# A minibinder's sheet against a winged helix protein

## The starting design

The starting design is a 94-residue minibinder that lays a four-stranded sheet across helices and loops of its target, a winged helix DNA-binding protein from Actinomycetota. All structures and binding effects described here are predicted by computation, not measured in a laboratory.

Target sequence: MAAEPNIGVLLFIAYRSLENHVFAELAAAGHDDITQAQAKLLQRVDEDGSRLSDLAESAQVTKQTAGYLVDQLEKAGYVERTIDPADARARLVRLTAQARALRPVGDAAVAEVEARWTAHLGKRRMDQLHDILTRLREITDPYLDR

Starting binder sequence: SALYKILNGAPRGKDAGLIVILGDDEAFIFVRREGRRELLKEFKVDPELRRRFAEFLERARPSSIDEAFDEVIRFLRENGVDASALEEFRRRHR

Predicted structure:
Amino acid sequence: MAAEPNIGVLLFIAYRSLENHVFAELAAAGHDDITQAQAKLLQRVDEDGSRLSDLAESAQVTKQTAGYLVDQLEKAGYVERTIDPADARARLVRLTAQARALRPVGDAAVAEVEARWTAHLGKRRMDQLHDILTRLREITDPYLDR
Amino acid sequence: SALYKILNGAPRGKDAGLIVILGDDEAFIFVRREGRRELLKEFKVDPELRRRFAEFLERARPSSIDEAFDEVIRFLRENGVDASALEEFRRRHR
Repeated sequence: MAAEPNIGVLLFIAYRSLENHVFAELAAAGHDDITQAQAKLLQRVDEDGSRLSDLAESAQVTKQTAGYLVDQLEKAGYVERTIDPADARARLVRLTAQARALRPVGDAAVAEVEARWTAHLGKRRMDQLHDILTRLREITDPYLDR
Repeated sequence: SALYKILNGAPRGKDAGLIVILGDDEAFIFVRREGRRELLKEFKVDPELRRRFAEFLERARPSSIDEAFDEVIRFLRENGVDASALEEFRRRHR
């Protein structure tokens, strides 16, 4: 007996389709040496650098898991660790040029998905979807103000 | 509104090639060899240079990595972008 997907399943299916396309485009652009988990962690690194604990919190993983992912990213040349200028006992994880190059590829991949969804739904409904998700973010994103 | 292209002579080339990533206001040029990447150039592009670079990338069909370097270096020089890092890399790895 098959049930209609609830809204959580529907959101997951749509998001997963987007995520898979973005990752495939990163690999096609020559960045096939990172995993999806690593790429998602990179998205959480602040432009000015991030402490590992803040990175783990925003990515919703343990500090041990974040440390492992950062080690792999550093080995692949996507991040570097530097001393936090505000606290010499702390380190910041910073993006390298290799990691910064991922952003335009990722942005283009998202735009391609949005164009496909717009072609399927129509511009009016796609705009409504954006607005609805933006309004929902006000109660779903614990990091909205960070 | 980003454009990327891998310029190489291998039909399914993961072995070697130039990777050009062209964002809205910046460009990145990497060389890939034996599964490794090295950044050769990162530079700002204004709208006109971006347009020219996008047109170049659309038309470029090098038959080898040497030819890819030739075509990219020529494009950079013709548009006033310093190509010395690409030239130096090429010299070191001939």

On the binder's first strand, Tyr4 hydrogen-bonds to target Glu25 and rests against Ala28, Ala29 and Val105. Binder Ala2 meets target Pro104, while binder Ile21 covers Pro104 and Val105. The binder's Phe28 and Phe30 lie along the target helix around Ala101. Charged contacts come from the fourth strand, where binder Arg37 pairs with target Asp33 and binder Glu42 with target Arg100.

Each mutant is made from, and compared with, the best design so far, called the reference. Mutations always refer to the binder.

## Charged residues on the third and fourth strands

How would R37V change the interaction with the target?

Prediction: It would weaken it greatly. Binder Arg37 lies against the target loop at Gly30 and His31, forms a salt bridge with Asp33, and hydrogen-bonds to Tyr78 and the Gly30 backbone. Short, nonpolar valine can supply none of these polar interactions, which may be why the mutant cannot be placed reliably on the target. The starting design remains the reference.

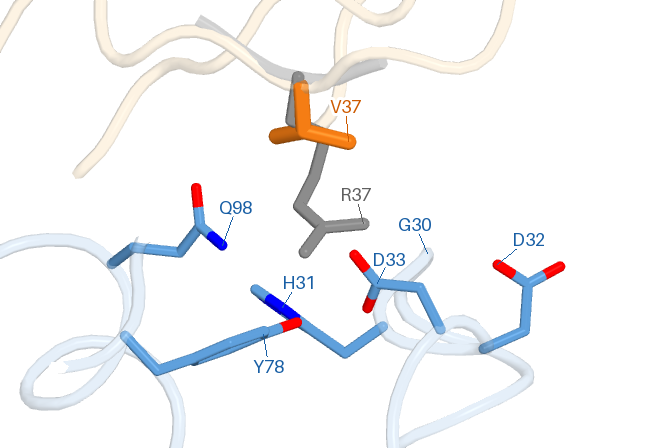
R37V is laid onto the earlier pose near target Gly30, His31, Asp33 and Tyr78, with the old side chain gray, the new one orange and target residues blue. These views use one predicted model apiece and draw its polar contacts as dashes; a bond that most other predictions lack is treated as absent in the text.

True or false: the R37Y+E42Y mutant is predicted to bind less tightly than the reference.

Prediction: True, far less tightly. Tyrosines replace the fourth-strand partners of target Asp33 and Arg100, and no dependable bound arrangement emerges. Neutral rings cannot form salt bridges, but the damage cannot be apportioned between the two mutations.

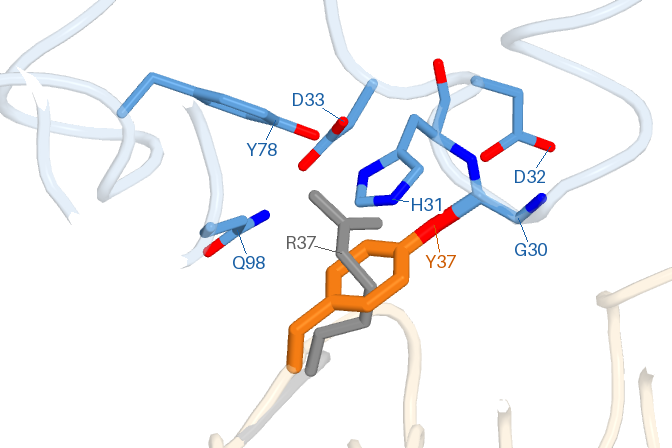
R37Y is shown with the target loop from Gly30 to Asp33, Tyr78 and Gln98.

How would you characterise the impact of E42R on the bound state?

Prediction: The bound state is severely destabilised. Binder Glu42 pairs with target Arg100 in the reference, whereas the mutant's position on the target is uncertain. Arginine would bring one positive charge up to another, so repulsion is a plausible cause.

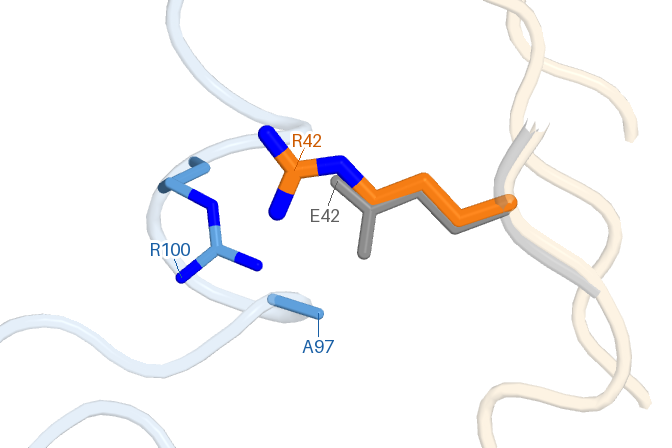
E42R is overlaid on the earlier pose beside target Ala97 and Arg100.

How would R32K alter the interaction?

Prediction: It would strengthen it. On the third strand, binder Arg32 only grazes target Gly30 and Asp32. Lysine forms a salt bridge with that aspartate, and binder Phe30 gains contact with target His31. Since the charge is unchanged, the shorter side chain probably positions it better. This mutant becomes the reference.

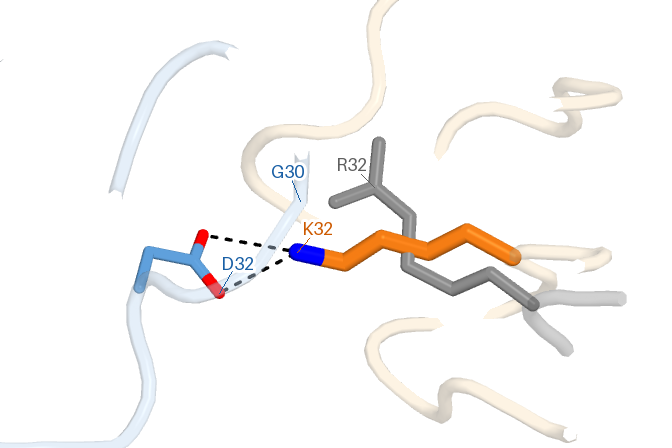
R32K is shown beside target Gly30 and Asp32.

True or false: R33Y is expected to loosen binding relative to the reference.

Prediction: False; binding is roughly equal. Neither residue at this third-strand position keeps contact with the target. Neighbouring side chains on a strand usually point to opposite faces, so this one likely faces away. Binder Glu42 picks up contact with target Ala97, without evident benefit, and the mutation is not kept.

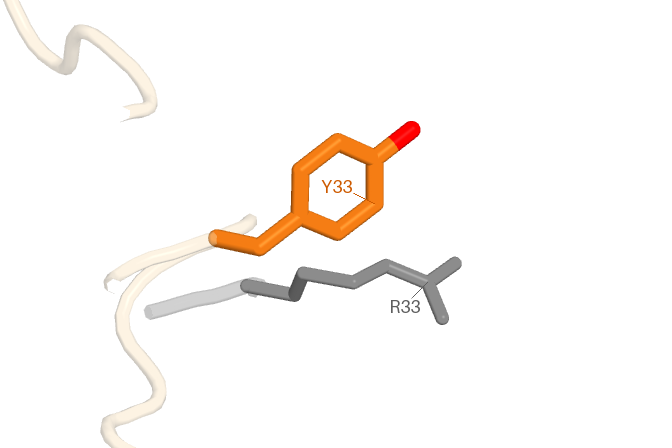
R33Y is shown with no target residue close enough to draw.

What does E42A do to the bound state?

Prediction: The bound state is stabilised. The salt bridge to target Arg100 disappears and alanine only brushes target Ala97, but binder Leu39 now settles against Ala97. A smaller side chain may let the fourth strand sit more snugly. The bridge is evidently dispensable here, suggesting that E42R suffers from what it adds more than from what it removes. E42A joins R32K in the reference.

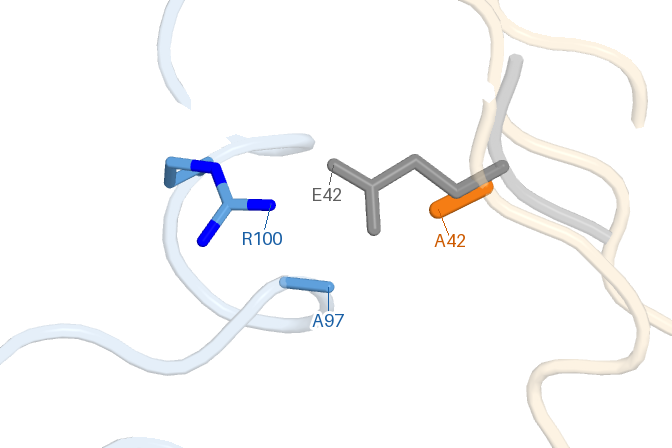
E42A is shown near target Ala97 and Arg100.

## Around the first strand and away from the interface

How would I6V affect the interaction with the target?

Prediction: It likely wouldn't change it. Isoleucine and valine, both branched and nonpolar, make only marginal contact with target Ala28 from the first strand. Binder Arg37 loses its packing against target Gly30 at no apparent cost. The reference stays as it is.

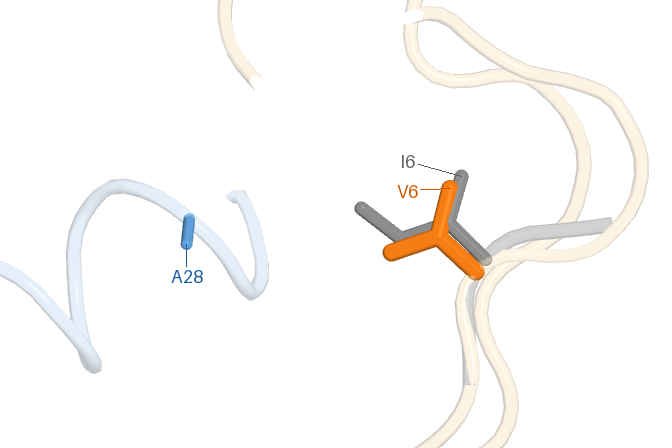
I6V is shown next to target Ala28.

True or false: the A2G mutant has a lower predicted affinity than the reference.

Prediction: False; it binds more tightly. In the loop before the first strand, binder Ala2 rests on target Pro104, whereas glycine merely skims Pro104, Asp107 and Ala108. These light contacts do not explain the gain, though glycine's small size and backbone freedom may ease the chain past the target helix. A2G is carried forward.

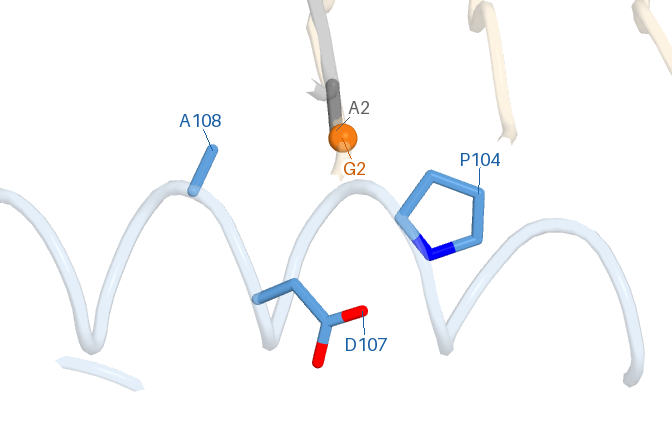
A2G is shown with target Pro104, Asp107 and Ala108.

How would you describe the effect of N8R on the bound state?

Prediction: The bound state is essentially unaltered. Neither asparagine nor arginine at this binder loop position engages the target consistently, so the added charge appears to find no partner. Asn8 stays.

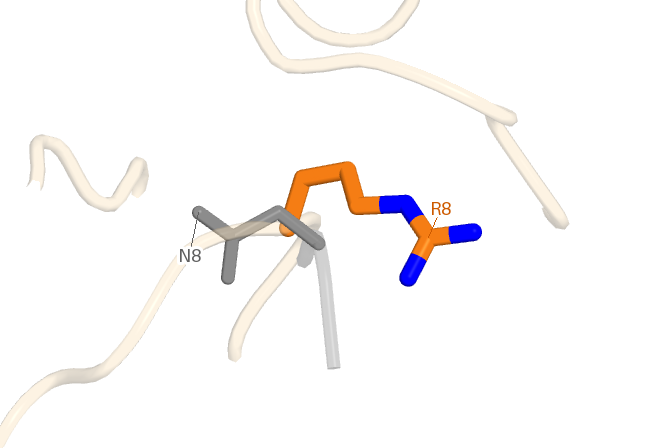
N8R is shown without any target residue in range.

How would E58R change the interaction?

Prediction: It would probably make little difference. Binder Glu58 sits on the first helix and has no lasting target contact, nor does its replacement. The charge reversal that is so costly at binder position 42 seems harmless away from the interface. It is not adopted.

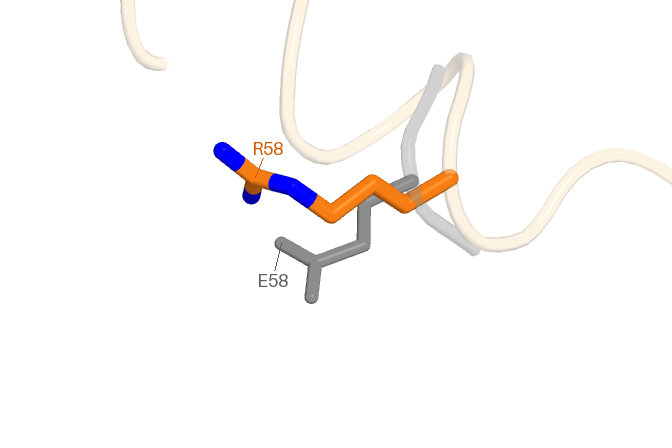
E58R is shown with no target residue near enough to include.

## The nonpolar centre and its rim

True or false: the I21L mutant is modelled to bind less tightly than the reference.

Prediction: True, it binds less tightly. From the second strand, binder Ile21 covers target Ala101, Pro104 and Val105 in the reference. Leucine retains only Val105, and binder Ile19 loses its contact with target Ala29. Leucine is the same size but branches farther from the backbone, so shape appears to matter. Ile21 stays.

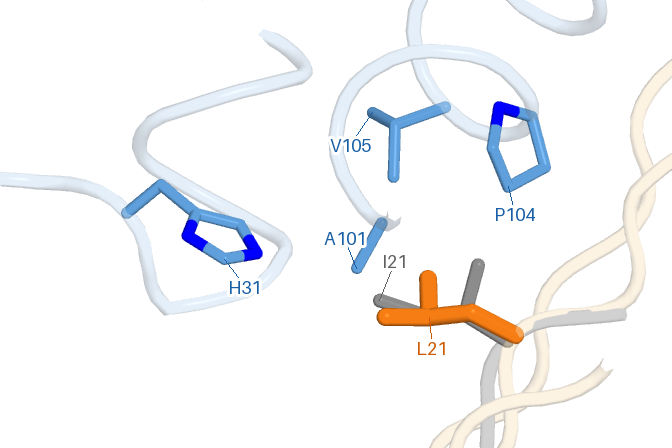
I21L is shown among target His31, Ala101, Pro104 and Val105.

What impact does I21M+L39V have on the bound state?

Prediction: The bound state is strongly destabilised. Binder Met21 keeps target Val105 and reaches Ala29, but gives up Ala101 and Pro104, while binder Ile19 again parts from Ala29. On the fourth strand, binder Val39 meets target Gln98 where leucine meets Ala97. The rearranged nonpolar surface probably fits less well, although neither mutation can be blamed individually. Both are dropped.

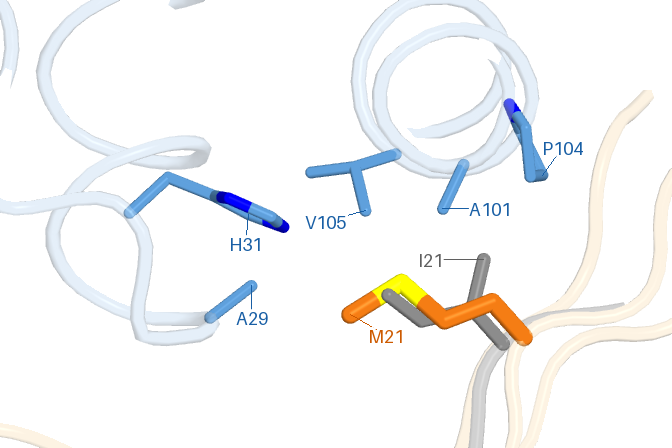
I21M is shown with target Ala29, His31, Ala101, Pro104 and Val105.

How would I6T influence the interaction?

Prediction: It would likely leave it unchanged. Threonine, like isoleucine, only brushes target Ala28. A hydroxyl group can be costly to bury, so its tolerance here suggests a position on the rim of the interface. The reference is retained.

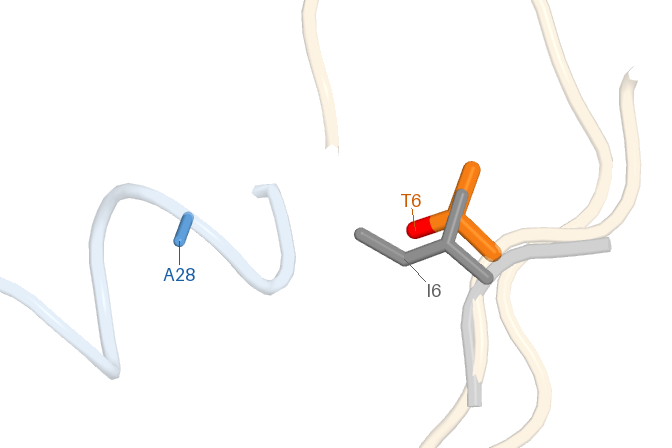
I6T is shown beside target Ala28.

## Salt bridges from the third strand

True or false: E26R is expected to make binding weaker than in the reference.

Prediction: True, much weaker. In the current reference, binder Glu26 forms a salt bridge with target Arg100; with arginine in its place, no trustworthy pose is found. As with E42R, a positive charge facing Arg100 is the likely problem, though repulsion cannot be separated from loss of the bridge. Glu26 stays.

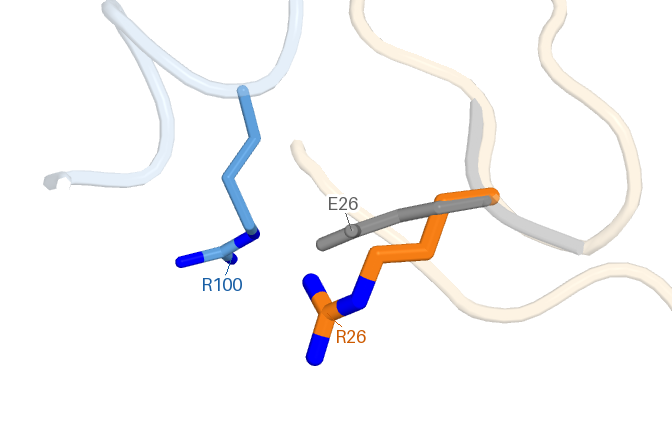
E26R is superimposed on the earlier pose beside target Arg100.

How would you characterise the effect of K32E on the complex?

Prediction: The complex is greatly destabilised. Binder Lys32 pairs with target Asp32, while glutamate makes only glancing contact with target Gly30. Binder Ile19 also loses target Ala29. Repulsion between the acidic side chains would fit the pattern at this position: lysine pairs well, arginine scarcely engages, and glutamate has the opposing effect. Lys32 is retained.

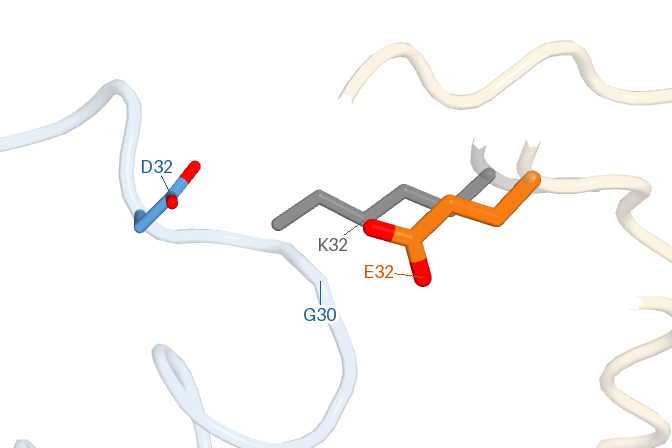
K32E is shown near target Gly30 and Asp32.

## The aromatic contacts and the periphery

How would I6V+G17S change the interaction with the target?

Prediction: It would strengthen it. Binder Val6 grazes target Ala28 just as isoleucine does, and binder position 17, on the second strand, has no stable target contact before or after. However, binder Tyr4 gains packing against target Glu25 and Ala28 relative to the reference. Serine suits a strand better than glycine and may steady the sheet. I6V alone is neutral in an earlier reference, but G17S is not tested alone, so the gain belongs to the pair. Both are carried forward.

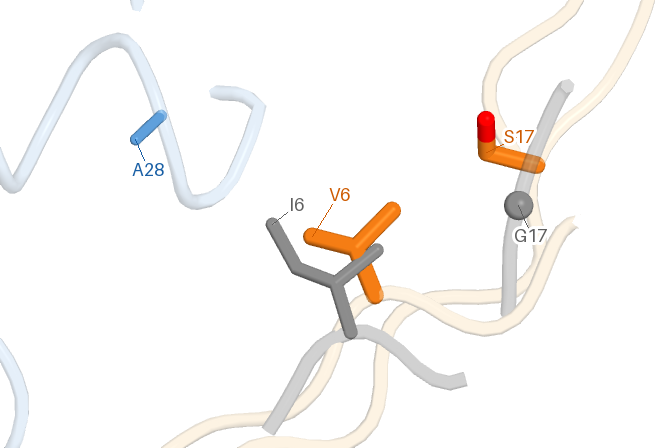
I6V+G17S is shown with target Ala28.

True or false: the F28I mutant is predicted to hold the target less tightly than the reference.

Prediction: True, by a wide margin. On the third strand, binder Phe28 spans target Ala97, Arg100 and Ala101; isoleucine misses Ala97. Binder Tyr4 loses its packing against target Glu25 and Ala28, and binder Phe30 trades target Gln98 for Gly30. Binder Arg37 gains a hydrogen bond to the target's Ala76 backbone and packing against Tyr78, but these do not compensate. The broad ring may help set how the whole sheet sits. Phe28 stays.

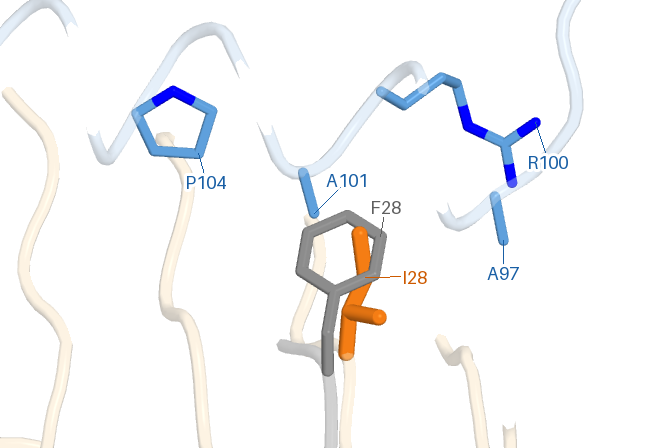
F28I is shown against target Ala97, Arg100, Ala101 and Pro104.

How does the bound state respond to R59S?

Prediction: It is about as stable as before. Neither arginine nor serine at this site on the binder's first helix maintains contact with the target, which probably explains why length and charge matter little. The mutation is not kept.

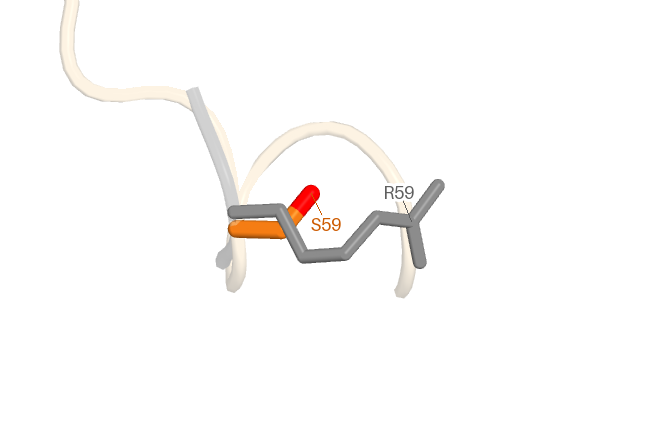
R59S is shown with no target residue within drawing distance.

How would G2M affect the interaction?

Prediction: It would weaken it. Binder Gly2 lightly touches target Pro104 and Ala108, while methionine, despite its reach, finds no persistent contact. Glycine is thus favored over both alanine and methionine, consistent with a loop that benefits from flexibility or minimal bulk. Gly2 stays.

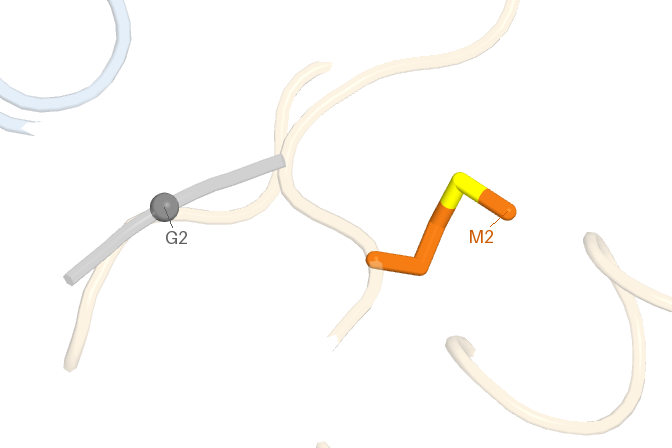
G2M is shown with the old binder laid onto the new pose and no target residue close enough to draw.

## What this target wants from a binder

The best design overall carries A2G+I6V+G17S+R32K+E42A. It is predicted to bind far better than the starting design, and its interface is modelled with confidence.

Final binder sequence: SGLYKVLNGAPRGKDASLIVILGDDEAFIFVKREGRRELLKAFKVDPELRRRFAEFLERARPSSIDEAFDEVIRFLRENGVDASALEEFRRRHR

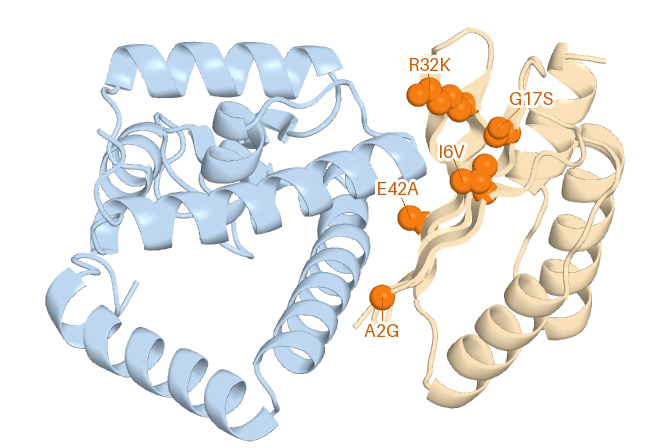
The whole final complex is shown with the target pale blue, the binder pale orange and side chains that differ from the start as orange spheres.

The predictions favor a closely fitted nonpolar surface against the target's helices. Binder Ile21 suits target Pro104 and Val105 better than leucine does, and the ring of binder Phe28 suits Ala97, Arg100 and Ala101 far better than isoleucine. Binder Tyr4, Ile19, Phe30 and Leu39 complete this surface, although none is mutated on its own.

Around it, the predictions favor complementary charges: binder Lys32 and Arg37 for target Asp32 and Asp33, and binder Glu26 for target Arg100. Not every salt bridge is useful, since alanine outperforms glutamate at binder position 42. Glycine is preferred at binder position 2, and Val6 with Ser17 helps as a pair, while the mutations tried at positions 8, 33, 58 and 59 matter little.

The predictions argue against placing positive charge opposite target Arg100 or negative charge opposite target Asp32. On the binder, they also discourage trading Arg37 for a short nonpolar residue, adding bulk at position 2, and treating the nonpolar side chains at positions 21 and 28 as freely replaceable.